Researcher: The target is a STAS-like domain-containing protein from Gammaproteobacteria, possibly one domain of it: MNTIKVFELSGKNAVSIQGGRKLHEKIKDDLLAGRSVELDFEGVKIFASPFFNSSIGVFIKDIPIQTLMQRLEVKNLEQNGKELLNHVIDNAIRYYKSEGSIKNAFDEDPSEH

The starting nanobody is: QVQLVESGGGLVQPGGSLRLSCAASGFYLGIYDMYWVRQAPGKGPEWLSHMEPFTGNTKYTDSVKGRFTISRDNAKNTLYLQMNSLKPDDTAVYYCVAILTMITGLEYWGQGTQVTVSS

Predicted complex (target, then binder):
Amino acid sequence: MNTIKVFELSGKNAVSIQGGRKLHEKIKDDLLAGRSVELDFEGVKIFASPFFNSSIGVFIKDIPIQTLMQRLEVKNLEQNGKELLNHVIDNAIRYYKSEGSIKNAFDEDPSEH
Amino acid sequence: QVQLVESGGGLVQPGGSLRLSCAASGFYLGIYDMYWVRQAPGKGPEWLSHMEPFTGNTKYTDSVKGRFTISRDNAKNTLYLQMNSLKPDDTAVYYCVAILTMITGLEYWGQGTQVTVSS
């Protein structure tokens, strides 16, 4: 498992597209290769959607959500950051719902076949 | 806005049945670990049942195994607890709980619904 200290990349403010892109580039090769990544947000205090969209949300286009959740873990995120990231993930899933990864990850037919 | 809303509680005689519902909004419950938890007066929370994300695999504590059934309707974004053969010891407030393990410490609780089993 590779642990990334996000504070070392963004400082206190995880808010910008550029900061999110740096984090994305740091972890994408590991996630695409099937390795696990842990993001440690200790010390990060301010959050905005552009950071989470450009760092994590974009993976939902290309990685099945079940697989992403198996490989990526986020810890030490303050409560409003947790809620914002959850919102970003939910929006990304809804946006890419027509993509094969979302359909394959969920039971779209309740009829048990 | 994330919300879990339980319903279906009430007063029932021993041996009776109830079906609890938990309607989720603001997130897709199929990617969460979903739980039913109850708290009787003067006691700590008891985690009764678990449904895994995606697979829907279930687990139960011994006190309810065989009597309670957790289920999920992903199209309605709703979790259920079917409670059969109810006993006075089942009297409690019942909560629906959602945990997203990818984000450590993210959990949502509903407001609870009262179940009272009494003659």

Where does it sit?

Modeller: Numbering sequentially along each chain, it covers the target's helical residues Ile65 to Met69 and Gln79 to Lys97, plus a strand at Leu72 to Lys75. The binder's CDR3 pairs with the backbone of target Val74, while CDR1, CDR2 and CDR3 converge on target Met69. All structures and binding outcomes here are computer predictions, not measurements.

Researcher: In the binder, what about tyrosine 28 to phenylalanine with leucine 100 to aspartate?

Modeller: That is a large predicted loss. Tyr28 in CDR1 only grazes target Asp90, while Leu100 in CDR3 rests on target Met69. The variant has no reliable pose. A charge beside methionine could be costly, but the two substitutions are not separated.

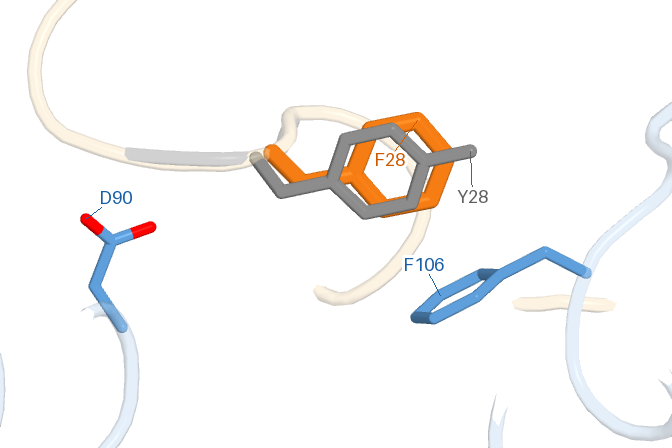
Tyrosine 28 to phenylalanine, overlaid on the earlier pose near target Asp90 and Phe106, with the old side chain gray, the new one orange and target residues blue. The close-ups each come from a single predicted structure, whose polar contacts are dashed; the text follows the consensus of the predictions, so the two can differ.

Researcher: Phenylalanine 27 to valine?

Modeller: Predicted binding is weaker. Both side chains at this CDR1 position just brush target Asn86 and Asp90, so the contacts do not explain the loss.

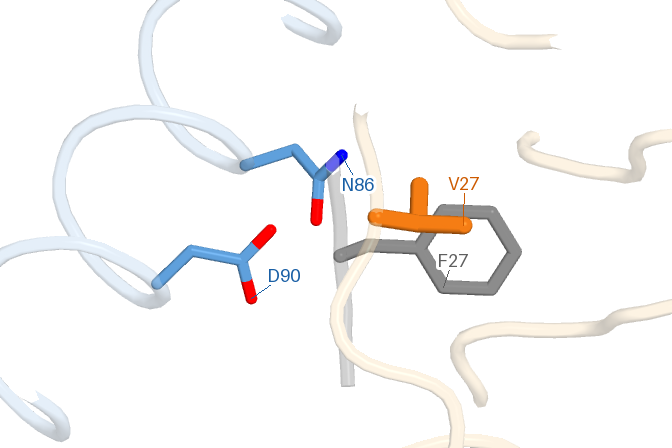
Phenylalanine 27 to valine, with target Asn86 and Asp90.

Researcher: Isoleucine 103 to arginine?

Modeller: Computed binding goes down sharply. Ile103 in CDR3 packs against target Lys82, Leu85 and Asn86, and with arginine the model cannot place the binder with confidence. A long cation probably fits badly between a leucine and a lysine.

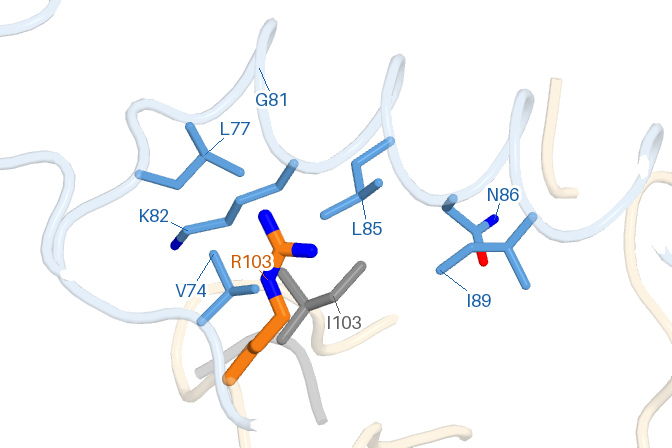
Isoleucine 103 to arginine, overlaid on the earlier pose near target Lys82, Leu85 and Asn86.

Researcher: Glycine 30 to glutamate with threonine 104 to arginine?

Modeller: This variant is a better predicted binder and becomes the baseline. Position 30 in CDR1 has no lasting target contact either way. Thr104 in CDR3 hydrogen-bonds to target Glu73 and Val74. Arg104 keeps the backbone pairing with Val74 and forms salt bridges to target Glu38 and Glu73, while still lying against the similarly charged Lys75. The bridges plausibly outweigh that repulsion, though neither substitution is tested alone.

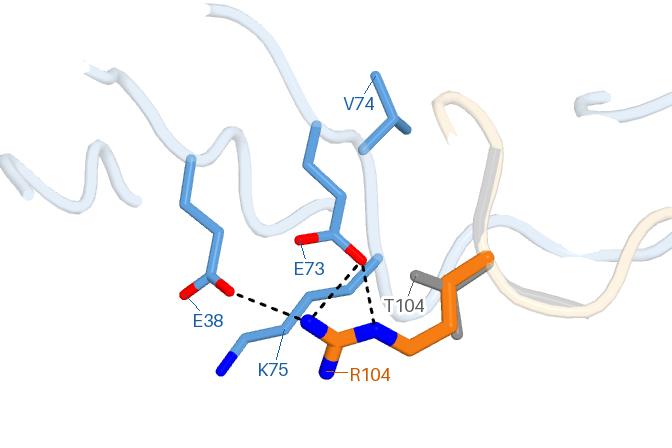
Threonine 104 to arginine, with target Glu38, Glu73, Val74 and Lys75.

Researcher: Tyrosine 28 to phenylalanine again, now with leucine 100 to serine?

Modeller: Predicted affinity rises, and both are carried forward. Phe28 lies on target Ile93 and Arg94, as Tyr28 does in the baseline. Ser100 gives up leucine's contact with target Met69, and binder Met102 gains one with target Leu72. Credit cannot be divided, but the earlier failure now looks more like a problem with aspartate than with losing leucine, although the background differs.

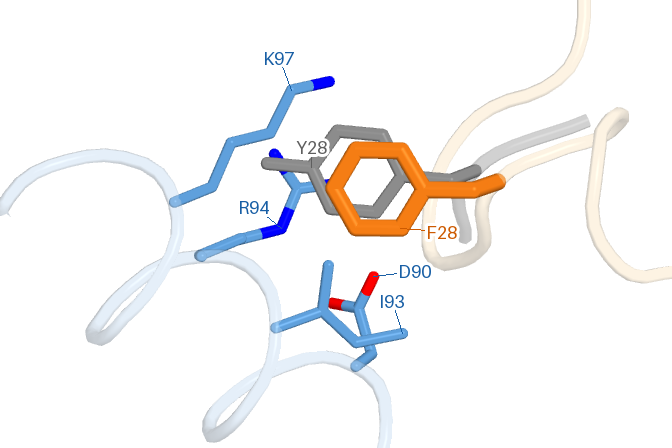
Tyrosine 28 to phenylalanine, with target Asp90, Ile93, Arg94 and Lys97.

Researcher: Tyrosine 32 to alanine with leucine 106 to isoleucine?

Modeller: Predicted binding is much weaker. In the baseline, Tyr32 in CDR1 hydrogen-bonds to target Asn86, and Leu106 in CDR3 rests on target Lys82 and Asn86. No dependable pose emerges for the variant. Removing a ring or shifting a branch point could each spoil the fit around Asn86.

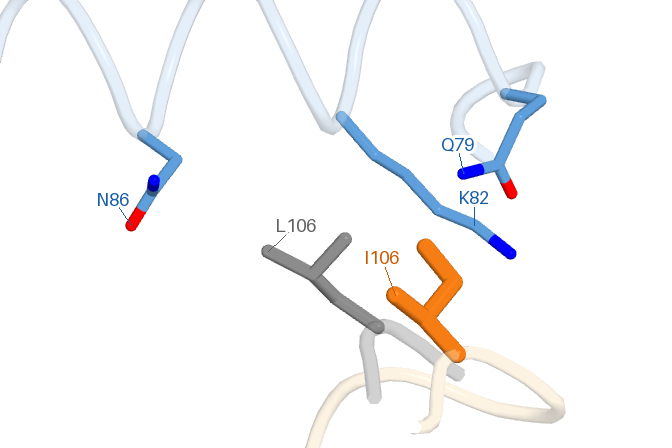
Leucine 106 to isoleucine, overlaid on the earlier pose near target Gln79, Lys82 and Asn86.

Researcher: Phenylalanine 54 to serine with methionine 102 to valine?

Modeller: The pair brings a large predicted loss. Phe54 in CDR2 covers target Ile65, Gln66 and Met69. Met102 reaches target Met69, Leu72 and Ile89 while its backbone pairs with Val74. The variant's placement is uncertain, probably because both replacements strip nonpolar surface from around Met69.

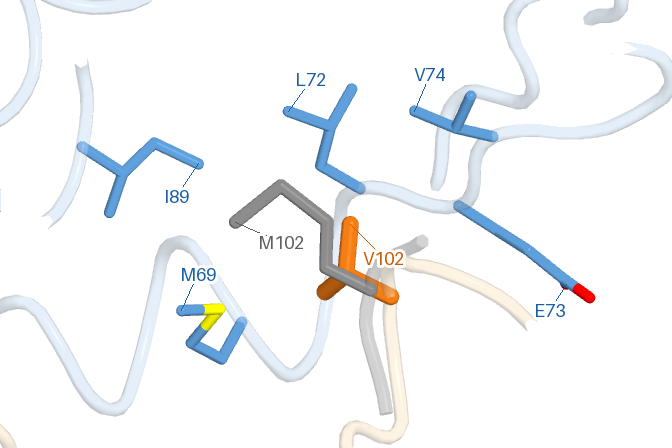
Methionine 102 to valine, with target Met69, Leu72, Val74 and Ile89.

Researcher: Tyrosine 32 to phenylalanine?

Modeller: Computed binding goes up, making this the baseline. Without the hydroxyl, the hydrogen bond to target Asn86 disappears and the ring only skims that residue. The bond may not repay the cost of taking the hydroxyl out of water, particularly as binder Tyr108 already offers Asn86 a partner.

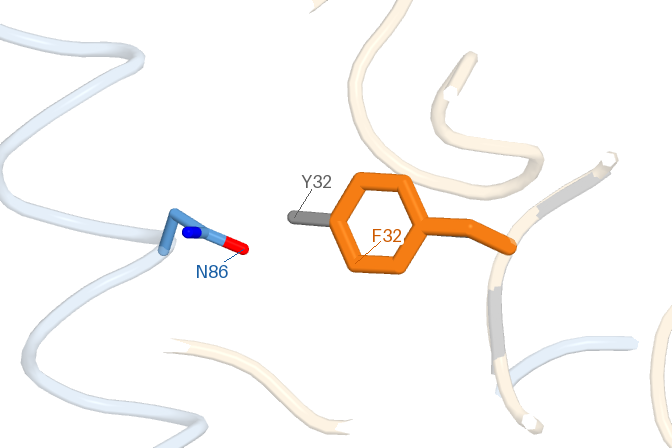
Tyrosine 32 to phenylalanine, with target Asn86.

Researcher: Tyrosine 108 to arginine?

Modeller: It is a poorer predicted binder. This CDR3 position trades its hydrogen bond with target Asn86 for a salt bridge with target Glu83. Salt bridges near solvent often contribute little, and this one apparently cannot make up for the tyrosine.

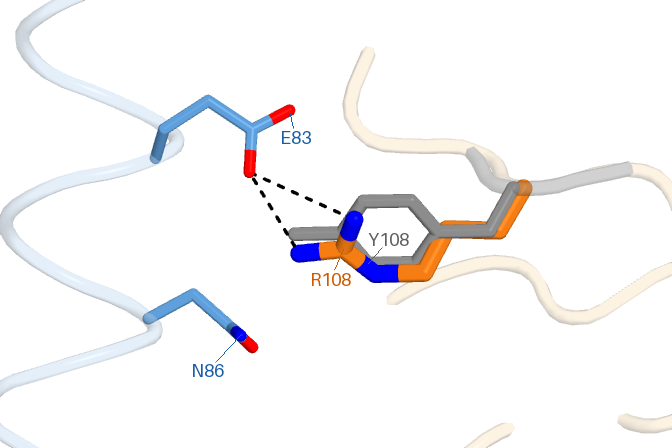
Tyrosine 108 to arginine, with target Glu83 and Asn86.

Researcher: Glycine 105 to aspartate?

Modeller: Predicted binding is essentially unchanged, so glycine stays. Both residues hydrogen-bond to target Lys82 through the CDR3 backbone, and the new carboxylate forms no salt bridge. Binder Glu30 picks up a contact with target Phe106, with no evident net benefit.

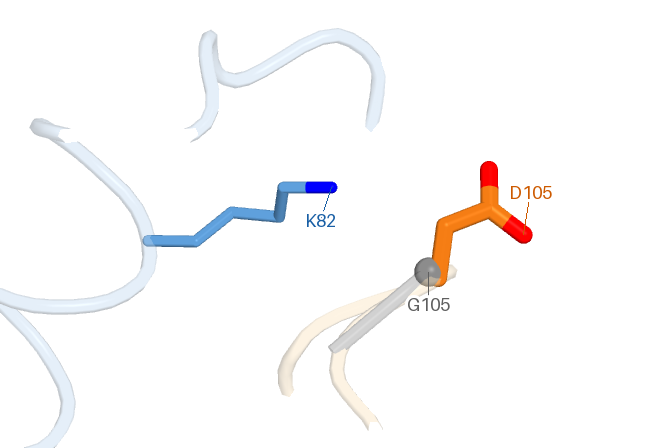
Glycine 105 to aspartate, with target Lys82.

Researcher: Phenylalanine 54 to serine with isoleucine 103 to asparagine?

Modeller: Predicted affinity falls steeply. Phe54 normally sits on the patch around target Met69, and Ile103 on the one around target Leu85. With both polar, the model settles on no trustworthy pose. Either loss of hydrophobic packing could be responsible.

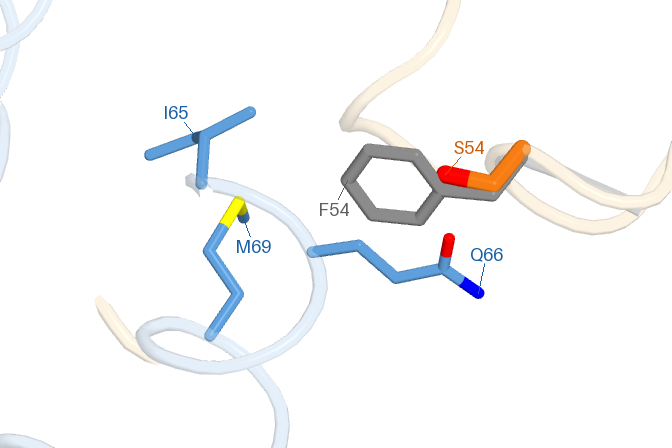
Phenylalanine 54 to serine, overlaid on the earlier pose near target Ile65, Gln66 and Met69.

Researcher: Phenylalanine 27 to tyrosine with phenylalanine 32 to tyrosine?

Modeller: Computed binding drops a long way. Phe27 lightly touches target Asn86, Asp90 and Arg94, whereas Tyr27 brushes only Asp90. Tyr32 regains its hydrogen bond to Asn86. Undoing the earlier gain at 32 probably accounts for some of the loss, and the hydroxyl at 27 may add to it.

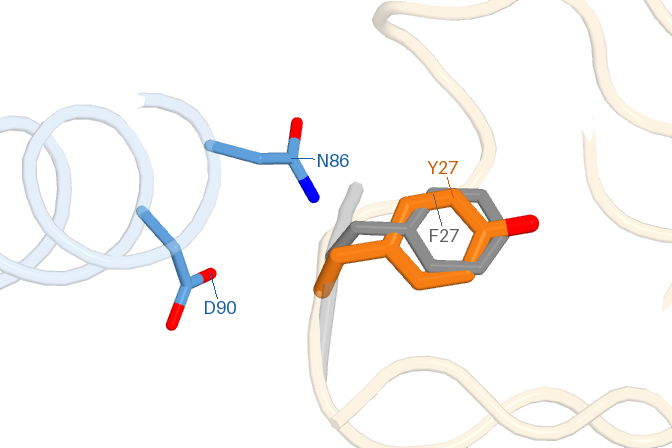
Phenylalanine 27 to tyrosine, with target Asn86 and Asp90.

Researcher: Isoleucine 103 to glutamine with leucine 106 to glutamate?

Modeller: This is a far poorer predicted binder. Both original side chains lie against target Lys82 and Asn86, with Ile103 also on Leu85. The variant cannot be positioned reliably, which suggests that this helix face needs nonpolar cover despite its polar residues.

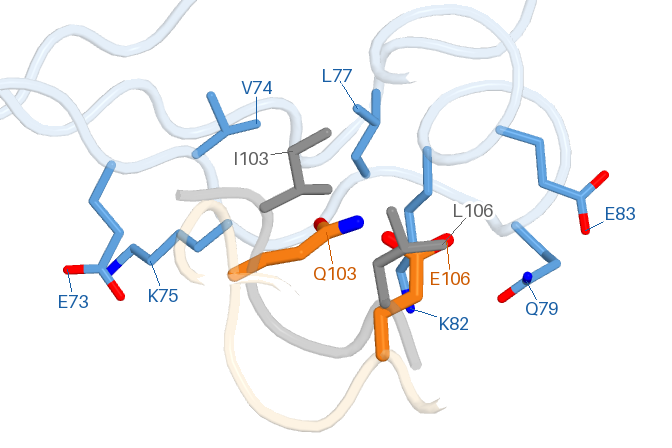
Isoleucine 103 to glutamine and leucine 106 to glutamate, overlaid on the earlier pose near target Gln79, Lys82 and Glu83.

Researcher: And leucine 106 to glutamate alone?

Modeller: Even alone it gives a large predicted loss. Glu106 still lies on target Lys82, without a salt bridge, and hydrogen-bonds to Asn86. Binder Ile103 loses its contact with Asn86, and binder Gly105 its bond to Lys82. New contacts from binder Phe28 to target Asp90 and binder Met102 to target Leu85 do not compensate. Leucine seems to help seat this part of the loop.

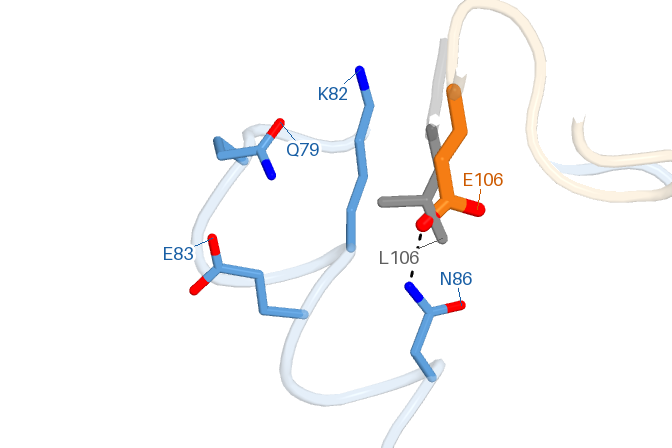
Leucine 106 to glutamate, with target Gln79, Lys82, Glu83 and Asn86.

Researcher: Isoleucine 31 to tryptophan with phenylalanine 32 to histidine?

Modeller: Predicted binding is far weaker. Ile31 in CDR1 packs on target Met69, whereas Trp31 reaches target Ile65 and Ile93 instead. His32 turns a light touch on target Asn86 into a hydrogen bond. Binder Phe28 gains packing and a backbone hydrogen bond with target Asp90, and binder Pro53 meets Met69. These added contacts may reflect a shifted, poorer fit, and either substitution could be the cause.

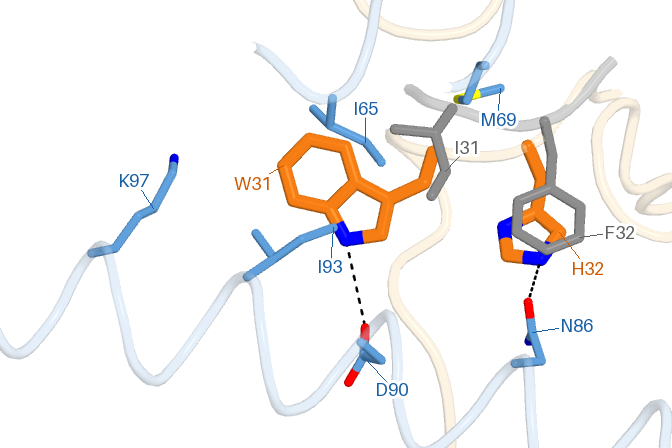
Isoleucine 31 to tryptophan and phenylalanine 32 to histidine, with target Ile65, Met69, Asn86 and Ile93.

Researcher: Isoleucine 31 to asparagine?

Modeller: Predicted affinity falls markedly. Isoleucine's packing on target Met69 gives way to glancing contacts with Ile65, Met69 and Ile93, and binder Gly105 loses its bond to target Lys82. An amide is probably a poor match for these greasy neighbours.

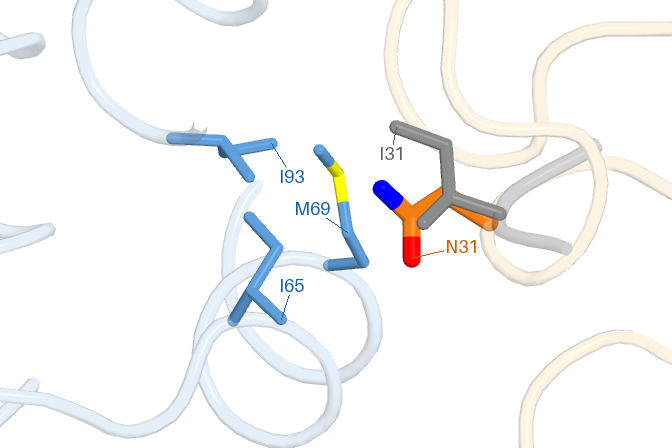
Isoleucine 31 to asparagine, with target Ile65, Met69 and Ile93.

Researcher: Phenylalanine 27 to lysine?

Modeller: The result is a large predicted loss. Lys27 sits more closely on target Asn86 and Asp90 than phenylalanine does, though without a salt bridge, and binder Phe28 also meets Asp90. The contacts do not explain this. Since no replacement tried at 27 comes out well, the phenyl ring may support the shape of CDR1.

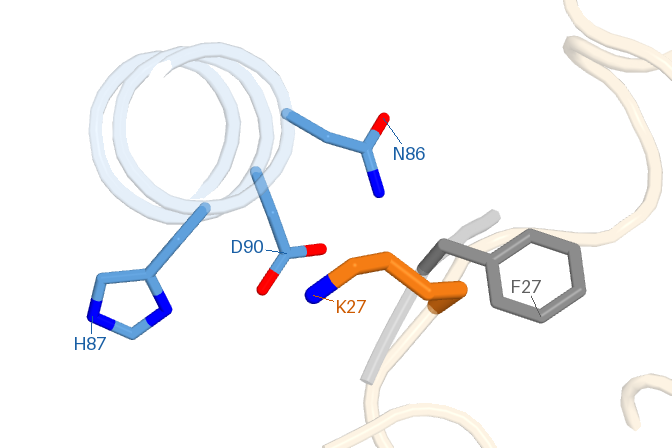
Phenylalanine 27 to lysine, with target Asn86, His87 and Asp90.

Researcher: Which design is best overall?

Modeller: The one combining Phe28, Glu30, Phe32, Ser100 and Arg104. It is a much better predicted binder than the start, with a confidently modelled interface: QVQLVESGGGLVQPGGSLRLSCAASGFFLEIFDMYWVRQAPGKGPEWLSHMEPFTGNTKYTDSVKGRFTISRDNAKNTLYLQMNSLKPDDTAVYYCVAISTMIRGLEYWGQGTQVTVSS

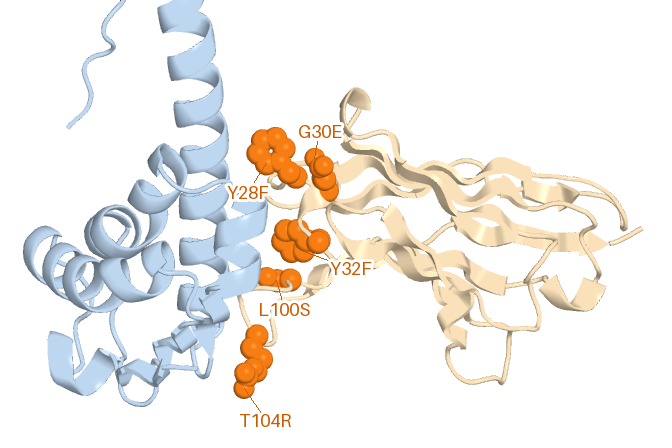
The final complex, with the target pale blue, the binder pale orange and the side chains that differ from the start as orange spheres.

Researcher: What does this target want from a binder?

Modeller: The predictions favor hydrophobic side chains on two patches. Binder Ile31, Phe54 and Met102 surround target Met69, while binder Ile103 and Leu106 cover the helix face at target Lys82 and Asn86. Single substitutions support the roles of 31, 103 and 106, whereas 54 and 102 are only changed in pairs.

Around that core, they favor CDR3 backbone bonds to target Val74 and Lys82, and binder Tyr108 bonded to target Asn86. Binder Arg104 facing target Glu38 and Glu73 also looks useful, though its gain comes together with Glu30. Phenylalanine suits binder positions 27 and 32, and at 28 it lies on target Ile93 and Arg94. Position 100 tolerates a small, neutral serine.

The predictions argue against charge at binder positions 27, 103 and 106, probably against aspartate at 100, and against an amide at 31. They also discourage trading a well-fitted nonpolar or aromatic side chain for an extra hydrogen bond or salt bridge.